# Substitutions in a minibinder against a Nitrosomonas rhamnosyltransferase

The target, a rhamnosyltransferase from Nitrosomonas or possibly one domain of it: MHEISASVFINSRREEKPKVRYSKPGHLSPTYARPICLFCSFDEKSVIRKNVYYYLSELKLAGFDIIFISSSEMILDTELKEFSKLYIRIIIRENRGYDFYGWKVGLQEYPQYHLHRALLLANDSVLGPFQY

The starting binder, 83 residues long: MKVPENQILIFMFRTKDRIIALVLNGRKAPVPPYILKDADGKVLGDFDSLEEALDVLKEYGVSDEQIEQILDVLEEYNKNSSN

Co-folded model of the target and the binder:
């Protein structure tokens, strides 16, 4: 009557791979002496907005390596030409869940996060000074 | 849950009326392991336990759902601590 195999399937489901559509290195290489930011973003029209561009530029100037995690449906290569100079990696994920799920995807895709001096989990709803 | 001695973990999120940073510090005493800061970097509080910090976050309007999500991210963060 009771199904022992159900608990095995549940455990397998918890170990599922993150829902990544696309992952590509940017122009920058990581330096573990630097802090790293996992930055979650979404845009309904899949464009890189000026405030996001500015925010990542400020993070880079403050010495952060950046993983850009987007749940936007499709960001054109022309949008990424200059933008990819700001990050070490872009991850396009399925548009499911909240920004917290984007951070989980980033942690799973970039396990070297634990080697960096500091880890910042941020999104495009939070724009302010980055003193850690 | 643990943060390596050489690392600081920072969550940044918007509450209903402000931006708050939750800082988890791997360094030992005298540095507090949990700190809440506002957007200007001012310390809103420091704590010896995560539970205390999260209780204060709820006073700033962070929902029980958001607390659960923070804990879920921390669980993922700690998966690589044994590597």
């Amino acid at each position: 009557m009771h199904e022992i195999s159900a608990s095995v399937f549940i455990n397998s489901r918890r170990e599922e791979k993150p829902k990544v559509r696309y992952s590509k290195p940017g122009h920058l290489s990581p330096t573990y002496a630097r802090p790293i930011c996992l930055f979650c973003s979404f845009d309904e029209k899949s464009v890189i907005r000026k405030n996001v561009y500015y925010y990542l530029s400020e993070l880079k100037l403050a010495g952060f390596d950046i993983i850009f995690i987007s749940s936007s449906e499709m960001i054109l290569d022309t949008e990424l030409k200059e933008f990819s100079k700001l990050y070490i990696r872009i991850i396009i994920r399925e548009n499911r869940g909240y920004d917290f799920y984007g951070w989980k995807v980033g942690l799973q895709e970039y396990p070297q996060y634990h080697l960096h001096r500091a880890l910042l989990l941020a999104n495009d709803s939070v724009l302010g000074p980055f003193q850690y | 849950m643990k943060v390596p001695e050489n690392q600081i973990l920072i969550f940044m999120f918007r509450t209903k009326d402000r931006i708050i940073a939750l800082v988890l510090n791997g360094r030992k005493a005298p540095v507090p392991p949990y700190i809440l800061k506002d957007a200007d970097g001012k310390v809103l509080g420091d704590f010896d336990s995560l539970e205390e910090a999260l209780d204060v976050l709820k006073e700033y309007g962070v929902s029980d759902e958001q607390i659960e999500q923070i804990l879920d991210v921390l669980e993922e963060y700690n998966k690589n601590s044994s590597n």

The binder's first strand pairs with the target strand at L119 and L121, while its second helix lies against target F100, K104, L107 and Y113. Below, residues belong to the binder unless marked as the target's.

Structures and binding outcomes alike are computed estimates, plausible but unmeasured. Each mutant is built on the running best and compared with it.

## F13->L and F47->M

If F13->L and F47->M are made, the binder is predicted to bind better. On the first strand, F13 only grazes target V126, whereas L13 rests against target F100. Position 47 makes no lasting contact either way. Neither substitution can be credited alone, and both carry forward.

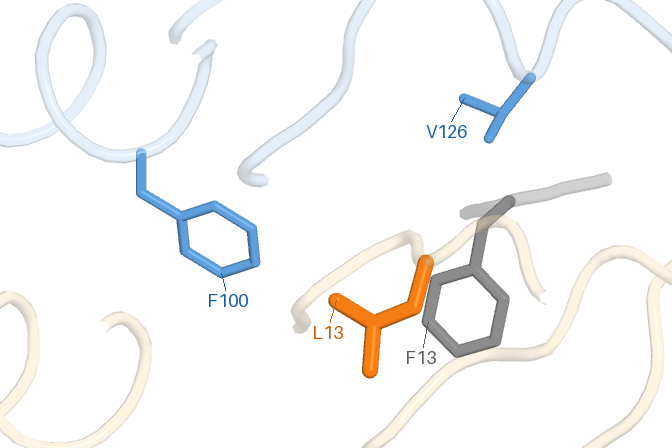
F13->L, with the old side chain gray, the new one orange, and target F100 and V126 blue. Here and below, any dashes link polar atoms that lie close in one sampled model; the description keeps to bonds found in a majority of the models.

## I10->R, M12->N and E76->L

According to the prediction, this mutant binds far worse, with no reliable placement on the target. I10 and M12 both cover target L120 and F130, a greasy patch that probably suits polar replacements poorly. Leucine also cannot keep E76's hydrogen bond to target Q108.

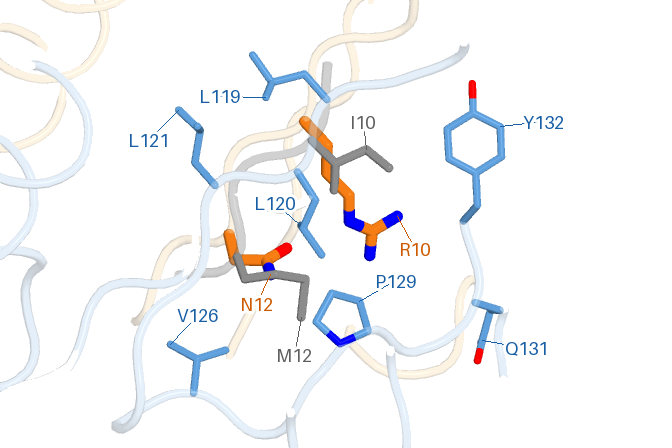
I10->R and M12->N beside target L119, L120, L121 and V126.

## Q7->Y and N80->Q

Following Q7->Y and N80->Q, the target is expected to be bound about as well as before. Loop residue Y7 lies along target R117 to L119, and the longer Q80 reaches target L107's backbone. However, the binder shifts and loses hydrogen bonds to target H116, R117 and S125, perhaps cancelling the gains. Neither substitution is kept here.

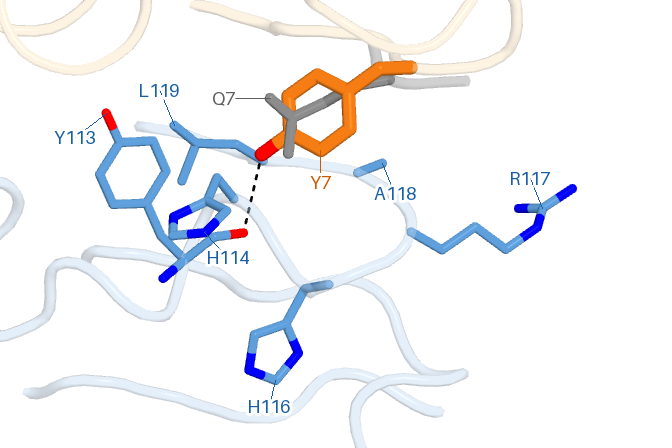
Q7->Y beside target Y113 and H116 to L119.

## M12->A and Q69->E

For this mutant, the modelled interface binds far worse. Alanine keeps the strand pairing but loses methionine's reach to target A122, V126 and F130. On the helix, E69 gains hydrogen bonds to the target backbone but sits near the like charge of target D99, and the binder shifts.

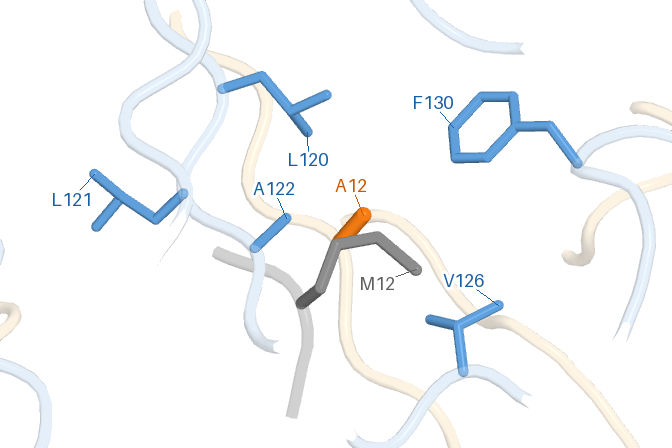
M12->A beside target L120, A122, V126 and F130.

## I19->K, V73->E and N80->F

With these substitutions, predicted binding is far worse, and no dependable binding mode emerges. Charges replace the nonpolar side chains touching target V126 and F100, which is probably costly. Phenylalanine also cannot reproduce N80's hydrogen bond to target Y113.

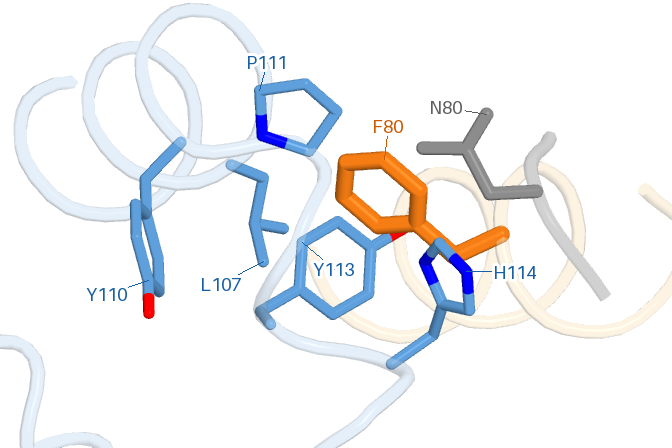
N80->F, overlaid on the earlier pose, near target L107, P111 and Y113.

## E68->M, Q69->V and I70->M

The prediction has this helix mutant binding worse. M68 still touches target F9, but the shorter V69 loses target Y98, and both M70 and V73 leave target F100. New contacts with target W103 and L127 apparently do not compensate.

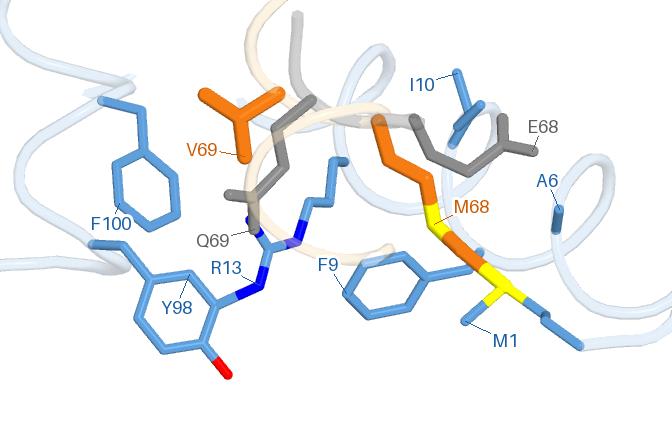
E68->M and Q69->V near target F9, Y98 and F100.

## M12->F and E76->M

Following M12->F and E76->M, the target is predicted to be bound far worse. F12 retains most of methionine's contacts but loses target A122. M76 keeps only target L107, giving up target K104 and the hydrogen bond to target Q108. Hydrophobicity alone seems a poor match for that partly polar surface.

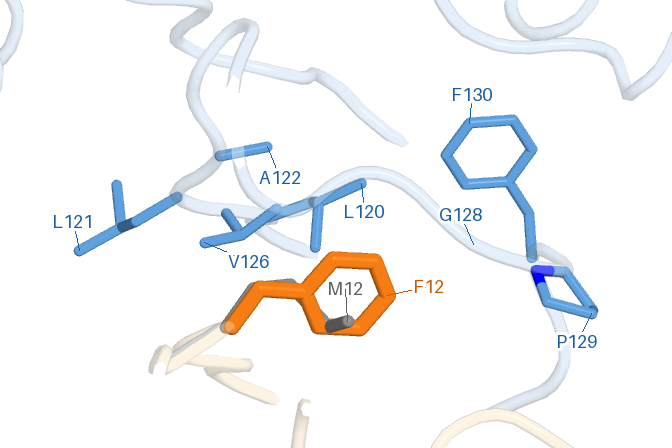
M12->F beside target L120, A122, V126 and F130.

## E68->L, Q69->M, E76->P and N80->L

For this mutant, computed binding is far worse, and the binder's position is uncertain. The side chains that hydrogen-bond to target Q108 and Y113 are gone. Proline, lacking a backbone NH, may also distort the helix.

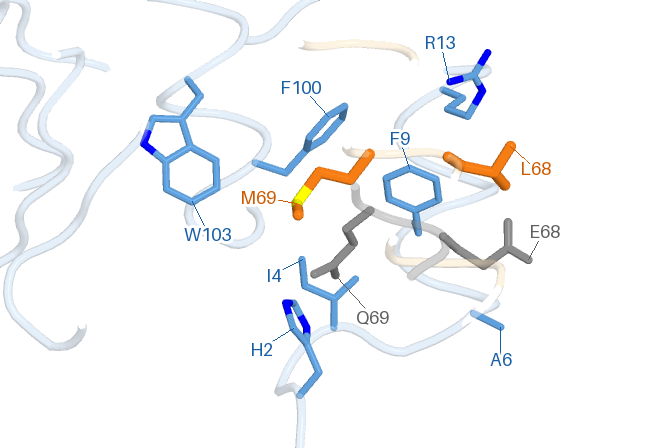
E68->L and Q69->M near target F9, F100 and W103.

## Q7->Y, G45->A, N78->Q and N80->Q

If these substitutions are made, the binder is expected to bind better. Y7 keeps glutamine's hydrogen bond to target Y113's backbone and spreads its ring over target H114 and R117 to L119. Q80 again adds a hydrogen bond to target L107.

Since that pair alone makes little difference, A45, Q78 or both appear to matter. Neither touches the target steadily, so the contacts do not explain why. All four carry forward.

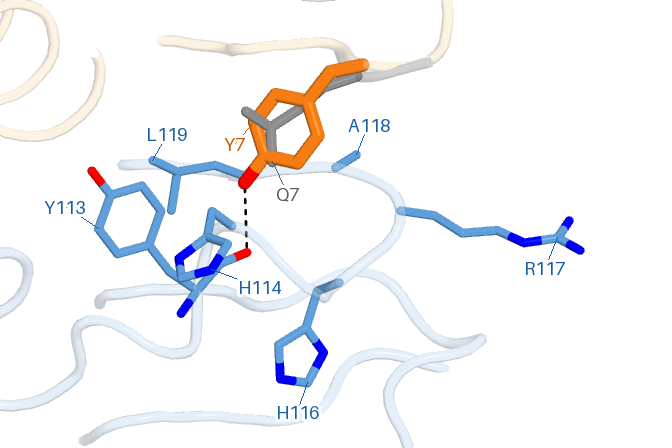
Q7->Y beside target Y113, H114 and R117 to L119.

## F11->Y, E68->D, D72->E and V73->L

According to the prediction, this conservative-looking mutant binds far worse and cannot be placed reliably. F11 and V73 both meet target W103, where an added hydroxyl or a larger side chain may not fit. Lengthening D72 could also disturb its salt bridge to target K104.

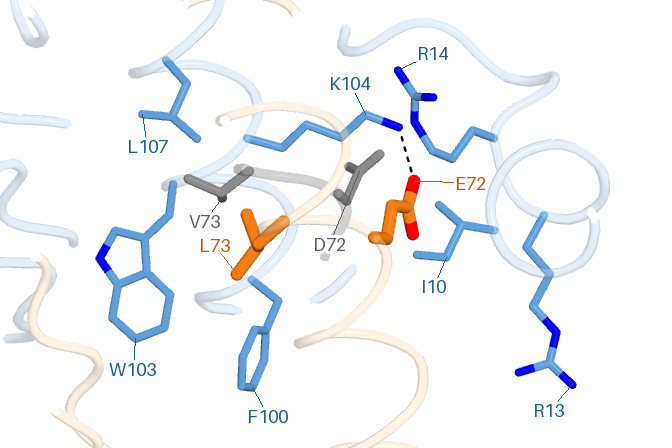
D72->E and V73->L near target R13, W103 and K104.

## L9->V, I19->M, V73->F and E76->R

After these substitutions, the target is expected to be bound far worse, with no trustworthy arrangement. Valine shortens the side chain lying on target L119 and L121, phenylalanine may crowd target W103, and arginine would bring positive charge toward target K104.

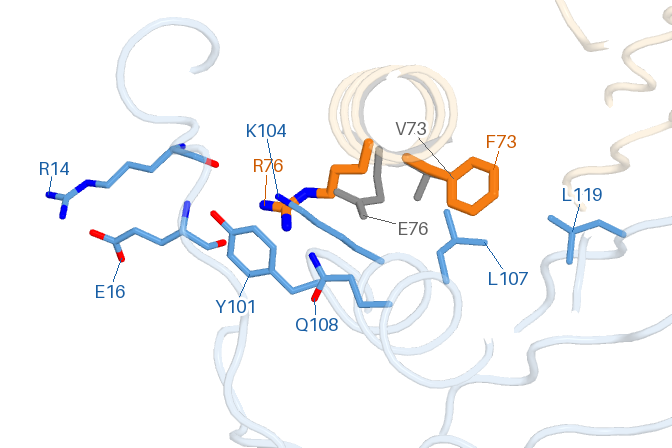
V73->F and E76->R, overlaid on the earlier pose, near target K104, L107 and Q108.

## E68->K and E76->Q

With E68->K and E76->Q, the modelled interface binds far worse. K68 leaves target F9. Q76 hydrogen-bonds to target K104's backbone but loses target L107 and Q108. Both substitutions remove negative charge, which this helix may need opposite target K104.

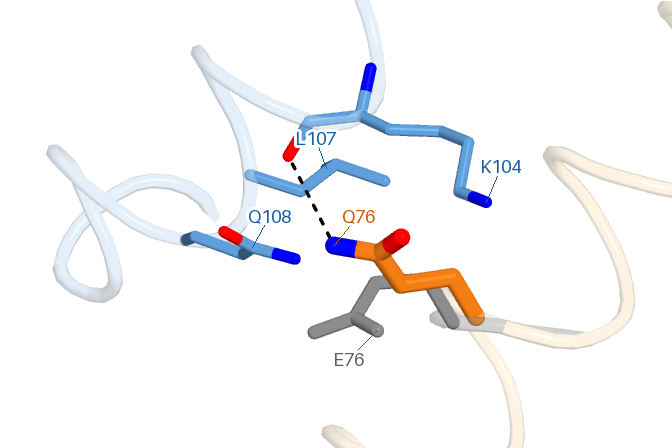
E76->Q beside target K104, L107 and Q108.

## L13->F, L22->F and N25->Q

Making these substitutions improves predicted binding. L13 by now only brushes target V126, while the restored F13 nestles against the rings of target F100 and W103. D72 gains a hydrogen bond to target Y98, although M12 loses side-chain contacts. Positions 22 and 25, on the second strand, have no steady contact before or after.

Opposite changes at position 13 have each accompanied a gain, so context or the companion substitutions probably matter. All three carry forward.

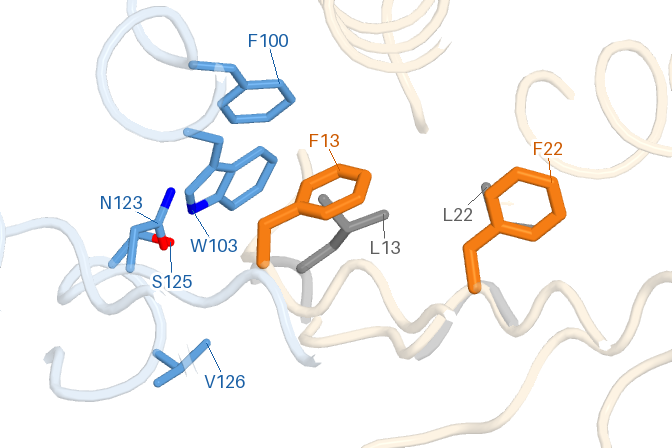
L13->F and L22->F, with target F100, W103 and V126.

## I8->L, R14->N and E76->A

The prediction puts this mutant far below the running best, without a reliable binding mode. Asparagine may not reproduce R14's hydrogen bonding to target S125, and alanine is probably too short to span target K104, L107 and Q108. I8 pairs through its backbone, so its side chain's role is unclear.

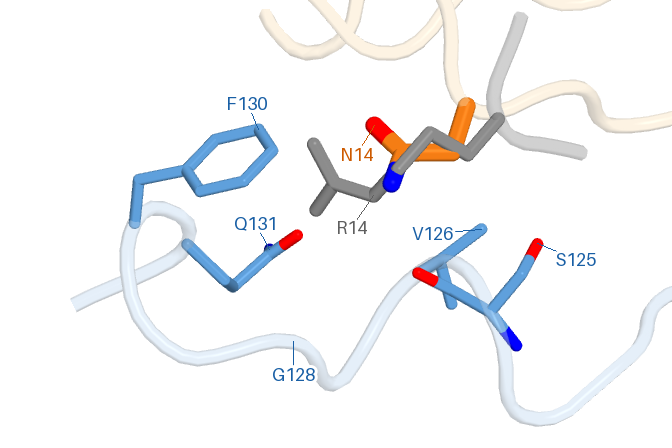
R14->N, overlaid on the earlier pose, near target S125 and V126.

## R14->L, D17->V, Q66->A and Q69->L

Following these substitutions, the target is predicted to be bound far worse, in no well-defined orientation. Leucines cannot supply the side-chain hydrogen bonds from R14 to target S125 and from Q69 to target F100. Alanine trims Q66, which also touches target F100, while loop residue D17 has no steady contact to lose.

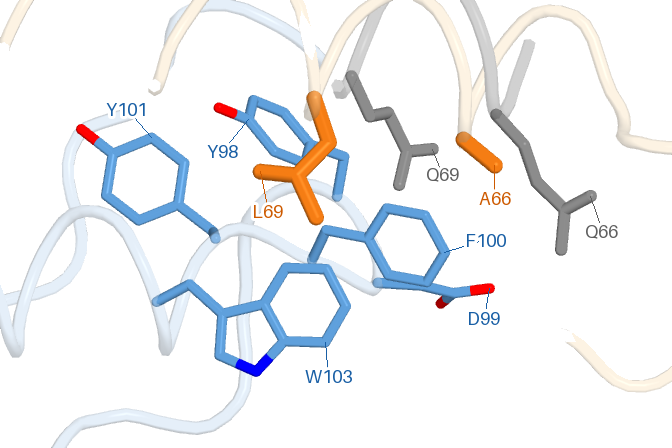
Q66->A and Q69->L, overlaid on the earlier pose, near target Y98 and F100.

## R14->L and Y77->W

For this mutant, computed binding is far worse, and placement is again uncertain. Leucine lacks the polar tip that R14 offers target S125's backbone, and tryptophan may be too bulky for Y77's place against target Y113 and L119.

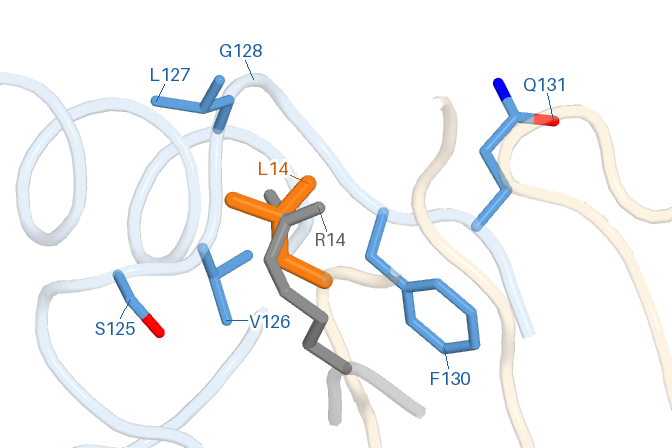
R14->L near target S125, V126 and F130.

## I10->D, I19->L, E65->R and Q66->R

If these substitutions are made, the binder is expected to bind far worse, with no convincing complex. Aspartate is a poor strand former and would put charge against target L120, in the middle of the pairing. R66 would add another charge beside target F100.

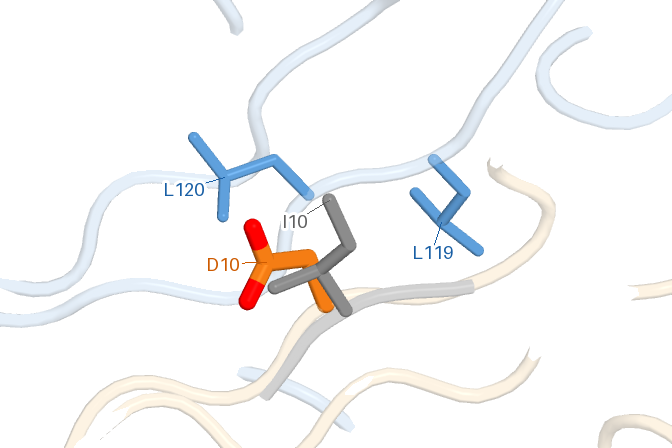
I10->D, overlaid on the earlier pose, beside target L119 and L120.

## L9->P and Y77->I

According to the prediction, this mutant binds far worse. L9 rests on target L119 and L121, but proline scarcely reaches the former and probably distorts the strand. I77 keeps target Y113 but loses target L119, and the binder shifts.

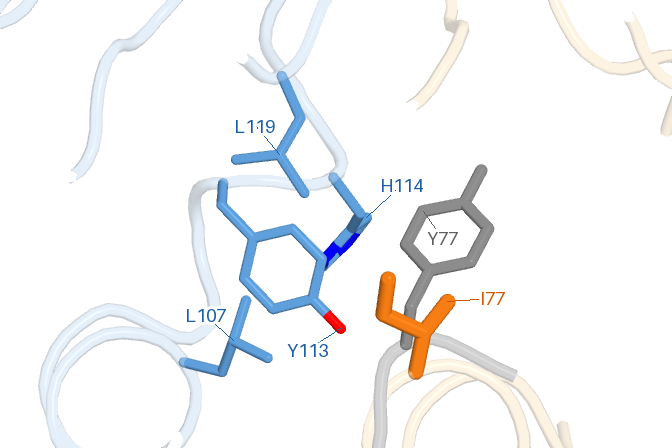
Y77->I beside target L107, Y113 and L119.

## The resulting binder

The best design overall: MKVPENYILIFMFRTKDRIIAFVLQGRKAPVPPYILKDADGKVLADMDSLEEALDVLKEYGVSDEQIEQILDVLEEYQKQSSN

It is predicted to bind far better than the start, with a confidently modelled interface. It carries Q7->Y, L22->F, N25->Q, G45->A, F47->M, N78->Q and N80->Q, while position 13 is back to phenylalanine.

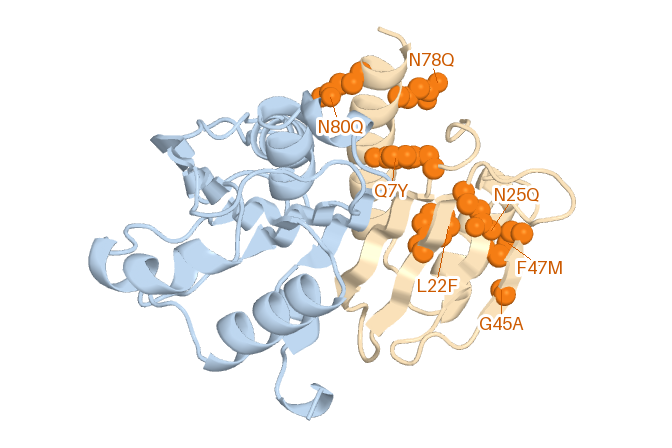
The final complex, with the target pale blue, the binder pale orange and side chains that differ from the start as orange spheres.

## What this target wants

Every mutant combines substitutions, so preferences at single positions are inferences.

The predictions favor an intact strand from I8 to M12, paired with target L119 and L121. It carries hydrophobic side chains at positions 9 to 13, followed by R14 to hydrogen-bond with target S125. Nearby, nonpolar I19 covers target V126.

On the helix, they favor Q69 against target Y98 and F100, a compact V73 against target W103, acidic D72 and E76 around target K104, and aromatic Y77 on target Y113 and L119. Y7 and Q80 add contacts at the edge, though predicted binding improves only alongside substitutions outside the interface.

The predictions disfavor charges on the hydrophobic patches, proline in the strand or helix, extra bulk at 73 or 77, and replacing M12, R14 or E76.